The target is UPF0398 protein UAU_04278 from Enterococcus.

Target sequence: MAEIIKRLYISGYQSFEMGVFNQKDPRVTIIKKVLKRELKNYLENGLEWVMTGGNLGCEIWAGQVAWELKEEYPELKLAIIFPFEEFGGKWNEANQLLLTELQGKADFVDSVSHHPYQNPVQFRNYTQFMLQHTDAALLVYDPEFPGKTKFLLSSIEKFQEQNDYLLQTISMDDLENSYDLDDSV

Starting binder: QSLFSYGKNKLAFAKAMAKKLAKLSPEEAEKKAEDAGVDPKLKALLVSQVKFYKKEKGEISFRKLVKFIAKLGEPEDLFDQLSRVVNMIPNN

Modelled complex:
């Protein structure tokens, strides 16, 4: 019996990993269009929550897309979950603004660890929390470009050994082939 | 010409981090690492690598910076510490 996906964990590359330092970079628009298309498909099939972190790049872009989709899907909820307190607090001003603006739009904001960064256990606990509180993950990830996201992929694959959990990836080829992606309007 | 290069950059994260770190003076690298709460041993290594790059500028010294970051970025915790410094550097 197919399970309805009600809570979707979205993550992927950070902006610096892709060499993206300006939100006007055309790659931002393309990634957000692909995320929007995939999210609409989940929403048409019962999605209620988008859950993501606060990392610059695909996580913030996913949160922005979720907020935009609330106009069309008013029941959609957005959760922003940090691994620890003061996440992003030392970033430059432009980067902090991206995060604080998104936090103001979220329906739920919290940190898994209620302390500032102390050690790597906080990241492992964060990943387990996100997997345990979602039904599926959507990752912007390509095995030919593993980056930091390879660690999350490995954790999901391990979690799938004991749990019914769906993983969908958006590869670099998927992004490359979406240049002509039509707006549904 | 491709906006999303496929399978070509096995060190892409290290190159991206190196480009941002290459903008720093050794003094800026030290201050940002301190402010980011970077482990003192990693801070010292980072400052040393930035000093070497600034002294020897060019393709060979940039490749050494990339290799340093790639080696340190394999453990997830060290990758995260480096990313905290990178995210403090102005975007322009």
């Amino acid at each position: 019996m197919a399970e309805i996906i009600k809570r979707l964990y979205i993550s992927g590359y950070q902006s610096f990993e892709m060499g993206v330092f300006n939100q006007k970079d055309p790659r931002v628009t393309i990634i957000k269009k692909v995320l929007k298309r995939e999210l609409k498909n989940y929403l048409e099939n019962g999605l209620e929550w988008v859950m993501t972190g606060g990392n610059l790049g695909c996580e913030i872009w996913a949160g922005q897309v979720a907020w935009e989709l609330k106009e069309e899907y008013p029941e959609l909820k957005l959760a922003i979950i940090f691994p620890f307190e003061e996440f992003g607090g030392k970033w430059n001003e432009a980067n902090q603004l991206l995060l604080t603006e998104l936090q103001g739009k979220a329906d739920f904001v919290d940190s898994v660890s209620h302390h500032p960064y102390q050690n790597p256990v906080q990241f492992r606990n964060y990943t387990q929390f996100m997997l345990q509180h979602t039904d599926a993950a959507l990752l912007v990830y390509d095995p030919e470009f593993p980056g930091k996201t390879k660690f999350l992929l490995s954790s999901i694959e391990k979690f799938q050994e004991q749990n019914d959990y769906l993983l969908q990836t958006i590869s670099m080829d998927d992004l490359e082939n979406s240049y002509d992606l039509d707006d549904s309007v | 010409q491709s906006l999303f290069s496929y399978g070509k950059n096995k060190l892409a994260f290290a190159k991206a981090m190196a480009k941002k770190l290459a903008k720093l003076s050794p003094e800026e690298a030290e201050k940002k690492a301190e402010d980011a709460g970077v482990d003192p041993k990693l801070k010292a290594l980072l400052v040393s690598q930035v000093k070497f790059y600034k002294k020897e500028k060019g393709e060979i010294s940039f490749r050494k910076l990339v290799k340093f970051i790639a080696k340190l970025g394999e453990p997830e915790d060290l990758f995260d510490q480096l990313s905290r410094v990178v995210n403090m550097i102005p975007n322009n």

All structures and binding outcomes here come from computational prediction, not from measurement.

The first variant combines F4S and N91H. Binder Phe4 sits in a loop, nestled among target Met18, Arg27, Ile30, Ile31, Met172 and Leu175, while binder Asn91 touches target Phe21 and hydrogen-bonds to Asn92 and Asn95. The modelled interaction gets far weaker, with no reliable pose. Stripping the ring from a largely hydrophobic pocket is a plausible cause, but the two mutations cannot be separated.

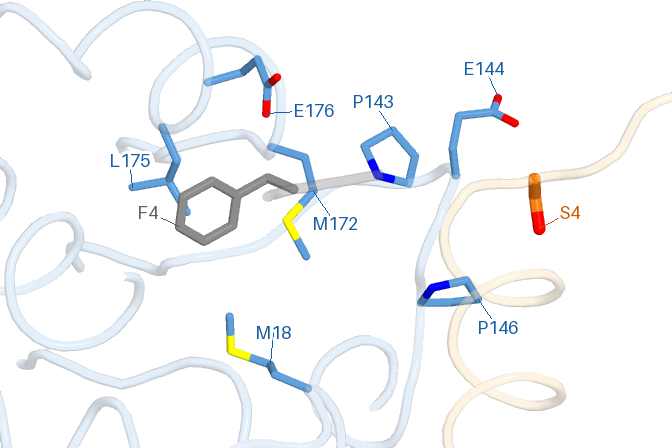
F4S, with the variant superposed on the earlier pose near target Met18, Met172 and Leu175; old side chains are gray, new ones orange and target residues blue. In every panel, a dashed line is a polar contact in that particular model; the description keeps to bonds found in a majority of the models.

Next come D80L and S83R in binder helix 5, where Asp80 forms a salt bridge with target Lys148 and rests against Phe123, and Ser83 touches target Phe16. The calculation strongly disfavors the pair and gives no trustworthy placement. The lost charge pairing, the bulk of arginine, or both could be responsible.

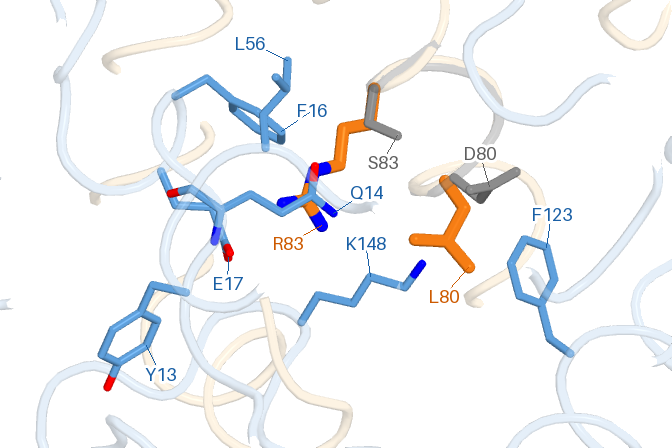
D80L and S83R, superposed on the earlier pose near target Phe16, Phe123 and Lys148.

Q81E changes a helix 5 glutamine that makes no consistent contact with the target. This variant is predicted to bind much more tightly and becomes the current lead. Glu81 hydrogen-bonds to target Tyr117 and lies against Pro120, while salt bridges appear from binder Glu76 to target Lys148 and from binder Asp77 to target Arg124. The carboxylate, a good acceptor for a tyrosine hydroxyl, probably helps seat the helix.

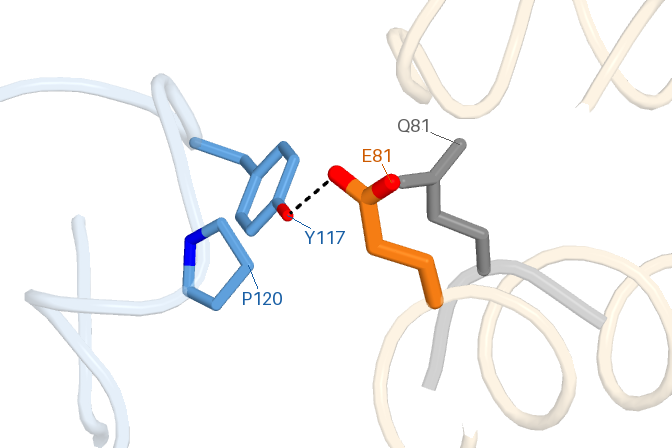
Q81E beside target Tyr117 and Pro120.

F4L alters the binder phenylalanine in the pocket between target Met18, Ile30, Ile31 and their neighbors. Predicted binding is sharply reduced. Leucine still reaches target Arg27, Met172 and Leu175, but loses Met18, both isoleucines and the backbone hydrogen bond to Glu176. Hydrophobicity alone seems insufficient for a pocket this size, and Phe4 stays.

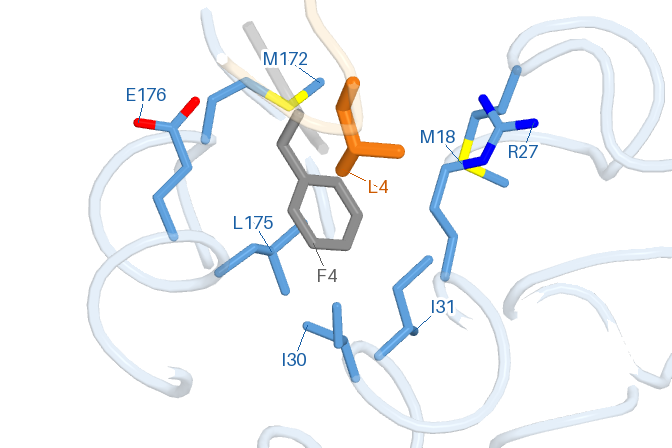
F4L among target Met18, Arg27, Ile30, Ile31, Met172 and Leu175.

With R84M, the residue replaced is a helix 5 arginine lying against target Phe84, Tyr117 and Phe123. The modelled interaction gets stronger, making this the current lead. Met84 keeps Tyr117 and Phe123, and hydrogen bonds appear from binder Ser83 to target Gln14 and from binder Tyr6 to target Arg27. Methionine likely suits the aromatic patch because it offers flexible packing without a charge to bury.

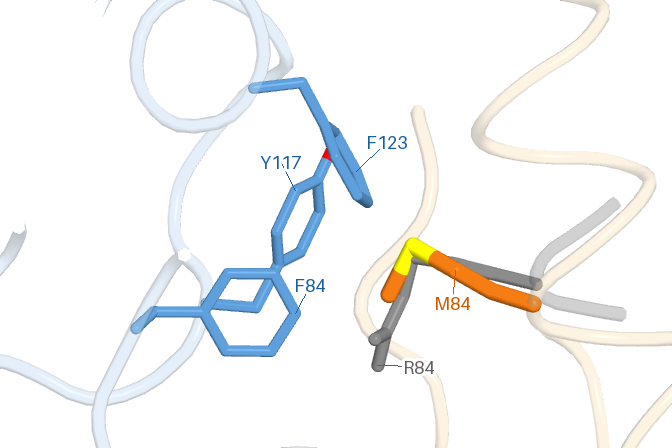
R84M with target Phe84, Tyr117 and Phe123.

D80S changes the binder aspartate that pairs with target Lys148 and touches Phe123. The mutation is predicted to impair binding and is dropped. Serine contacts both residues but cannot make the salt bridge, which suggests that the charge matters here.

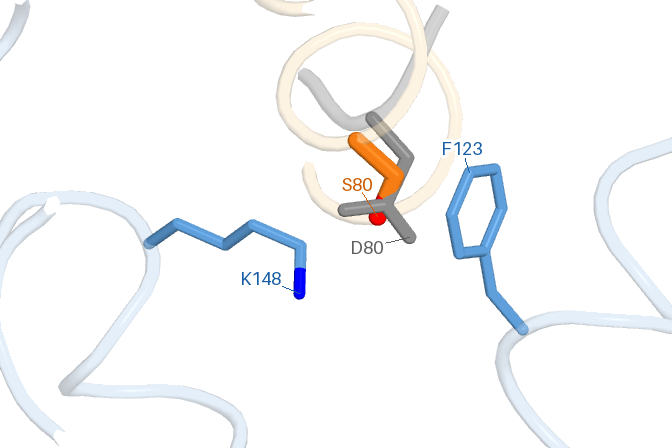
D80S next to target Phe123 and Lys148.

The following variant carries Y6E and G73K. Binder Tyr6 lies against target Met18, Phe145 and Met172, hydrogen-bonding to Arg27 and the Met18 backbone; Gly73, in helix 4, only grazes target Phe151. The pair is predicted to bind more weakly and is set aside. Neither new side chain holds a stable contact. Trading a ring for a charge beside nonpolar residues may be the cost, though Lys73 could contribute.

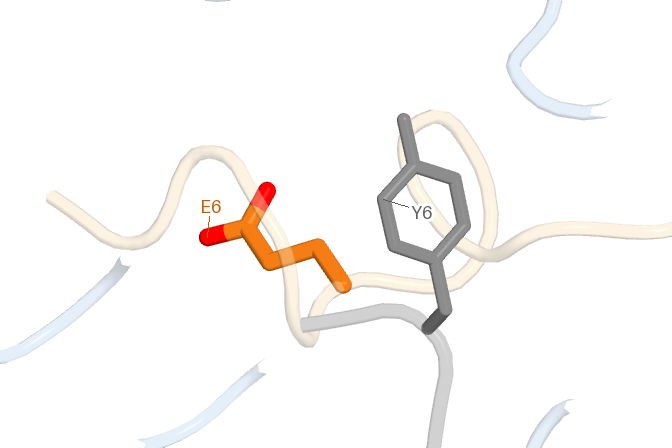
Y6E, with the old binder superposed on the new pose and no target residue near enough to draw.

A36G and P75K affect binder residues that merely brush target Tyr117 and Phe151, respectively. Predicted binding is essentially unchanged, so the current lead stands. Both replacements remain just as peripheral, presumably leaving little to gain or lose.

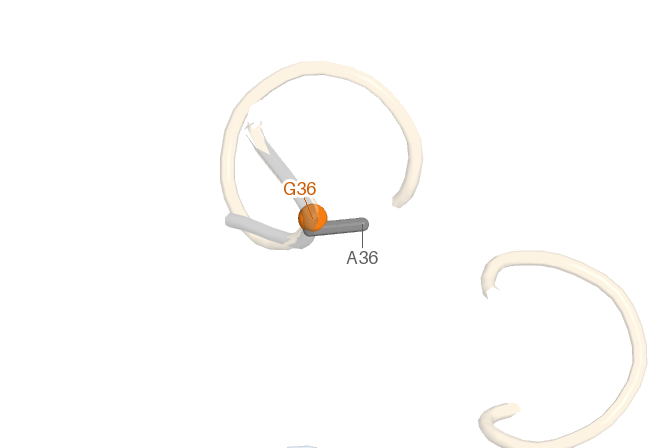
A36G, with no target residue within drawing range.

In binder helix 1, A12Y enlarges an alanine that touches target Phe145. The calculation has no real preference, and Ala12 is retained. The tyrosine meets target Met18 instead, apparently exchanging one contact for another of similar value.

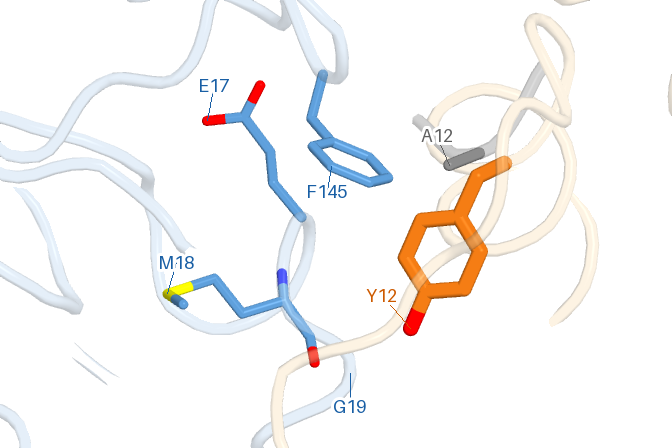
A12Y near target Met18 and Phe145.

E76L replaces a helix 5 glutamate that, in the current lead, rests on target Phe151. The modelled interaction gets weaker, and the mutation is discarded. Leucine touches both Phe151 and Lys148, but binder Phe79 loses target Gly147 and Phe151. An acid may be better matched to the nearby lysine, even without a persistent salt bridge.

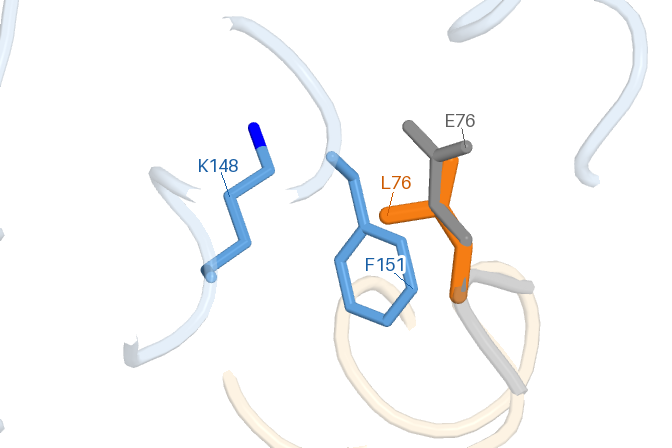
E76L beside target Lys148 and Phe151.

A16V is then paired with D80P. Binder Ala16 contacts target Phe16, and Asp80 supplies the salt bridge to target Lys148. This variant is heavily disfavored by the calculation and goes no further. Val16 touches target Gly19 and Phe21 instead, while Pro80 keeps only Phe123. Proline removes the charge and probably distorts helix 5, although the valine's share is unknown.

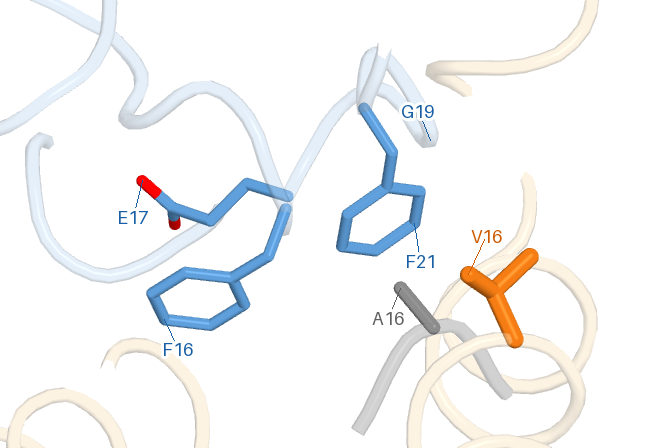
A16V with target Phe16, Glu17, Gly19 and Phe21.

At the binder's N-terminus, Q1H changes a residue in glancing contact with target Glu176 and Tyr179. Predicted binding stays about level, and Gln1 remains. Histidine only skims Tyr179, as might be expected of a loosely held chain end.

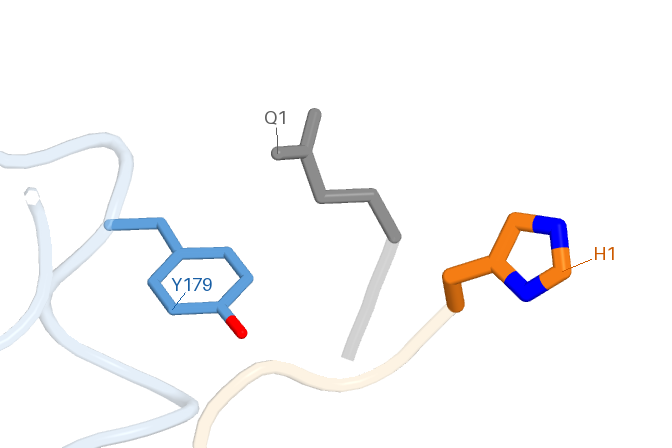
Q1H near target Tyr179.

L3F swaps a binder loop leucine that touches target Pro26, Arg27 and Tyr179 and makes a backbone hydrogen bond to Glu176. The modelled interaction is about as strong as before, so Leu3 is kept. Phe3 enters the pocket of target Arg27, Ile30, Ile31, Met172 and Leu175, and binder Phe4 shifts toward target Tyr13, Glu17 and Phe145. One ring seems simply to stand in for the other.

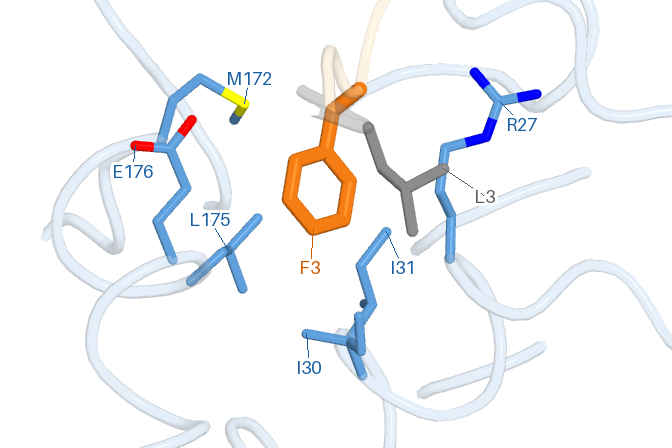
L3F among target Arg27, Ile30, Ile31, Met172 and Leu175, with the old binder superposed on the new pose.

Y6F and N87D are made together. Binder Tyr6 has its contacts with target Met18, Arg27, Phe145 and Met172, while Asn87 hydrogen-bonds to target Gln14 and Asn95 and touches Phe16, Leu56 and Trp91. Predicted binding hardly moves, and neither mutation is adopted. Yet Phe6 only grazes Phe145, and Asp87 retains just Trp91. The contacts do not explain this tolerance, and they caution against treating Tyr6's interactions as essential.

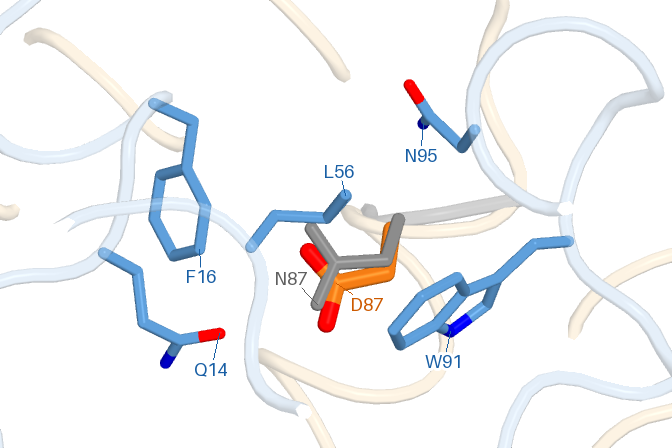
N87D with target Gln14, Phe16, Leu56, Trp91 and Asn95.

F13V and K20M both fall in binder helix 1, where Phe13 scarcely reaches target Glu17 and Lys20 lies against target Phe21. The pair is predicted to improve binding and becomes the current lead. Val13 fits against target Glu17, Phe145 and Gly147, and Met20 keeps Phe21. A compact side chain may sit better by the Phe145 loop, and methionine may suit the Phe21 ring, but neither can be credited alone.

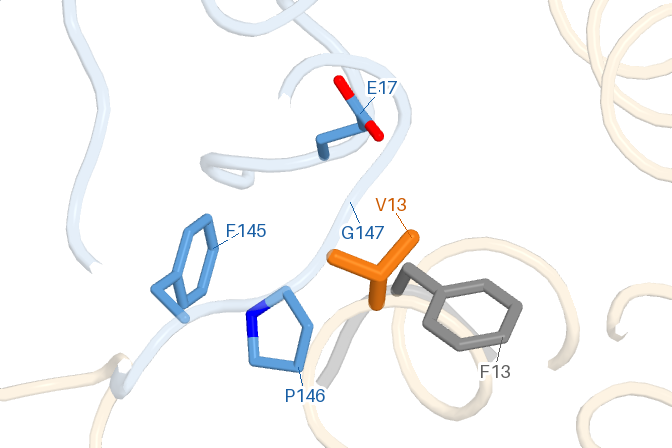
F13V against target Glu17, Phe145, Pro146 and Gly147.

This is the best design overall. It carries F13V, K20M, Q81E and R84M, and is predicted to bind much more tightly than the starting binder.

Final binder: QSLFSYGKNKLAVAKAMAKMLAKLSPEEAEKKAEDAGVDPKLKALLVSQVKFYKKEKGEISFRKLVKFIAKLGEPEDLFDELSMVVNMIPNN

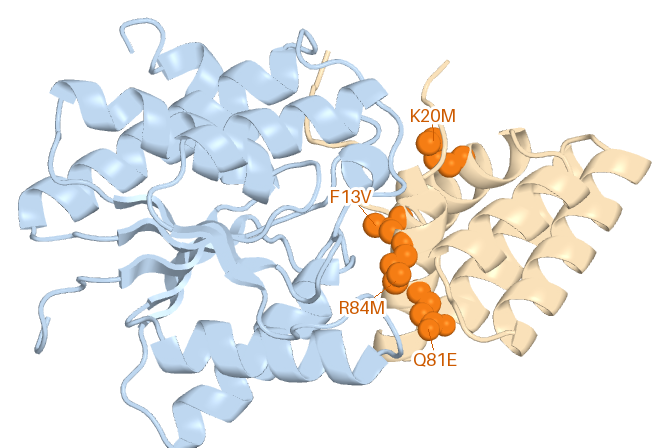
The final complex, with the target pale blue, the binder pale orange and side chains that differ from the start shown as orange spheres.

For this target, the predictions favor a binder that fills the pocket around target Ile30, Ile31, Met172 and Leu175 with an aromatic ring, here Phe4, and lays an acidic helix along the Tyr117, Arg124 and Lys148 surface. On that helix they favor Asp80 facing target Lys148, Glu81 facing Tyr117, glutamate over leucine at 76, and uncharged Met84 against target Tyr117 and Phe123. In helix 1 they favor Val13 and Met20 as a pair, near target Phe145 and Phe21.

They argue against shrinking binder Phe4 or removing the acids at 76 and 80 and, less cleanly, against a helix-breaking proline at 80 or the combination of Glu6 and Lys73. The substitutions tried at binder positions 1, 3, 12, 36 and 75 bring little predicted change.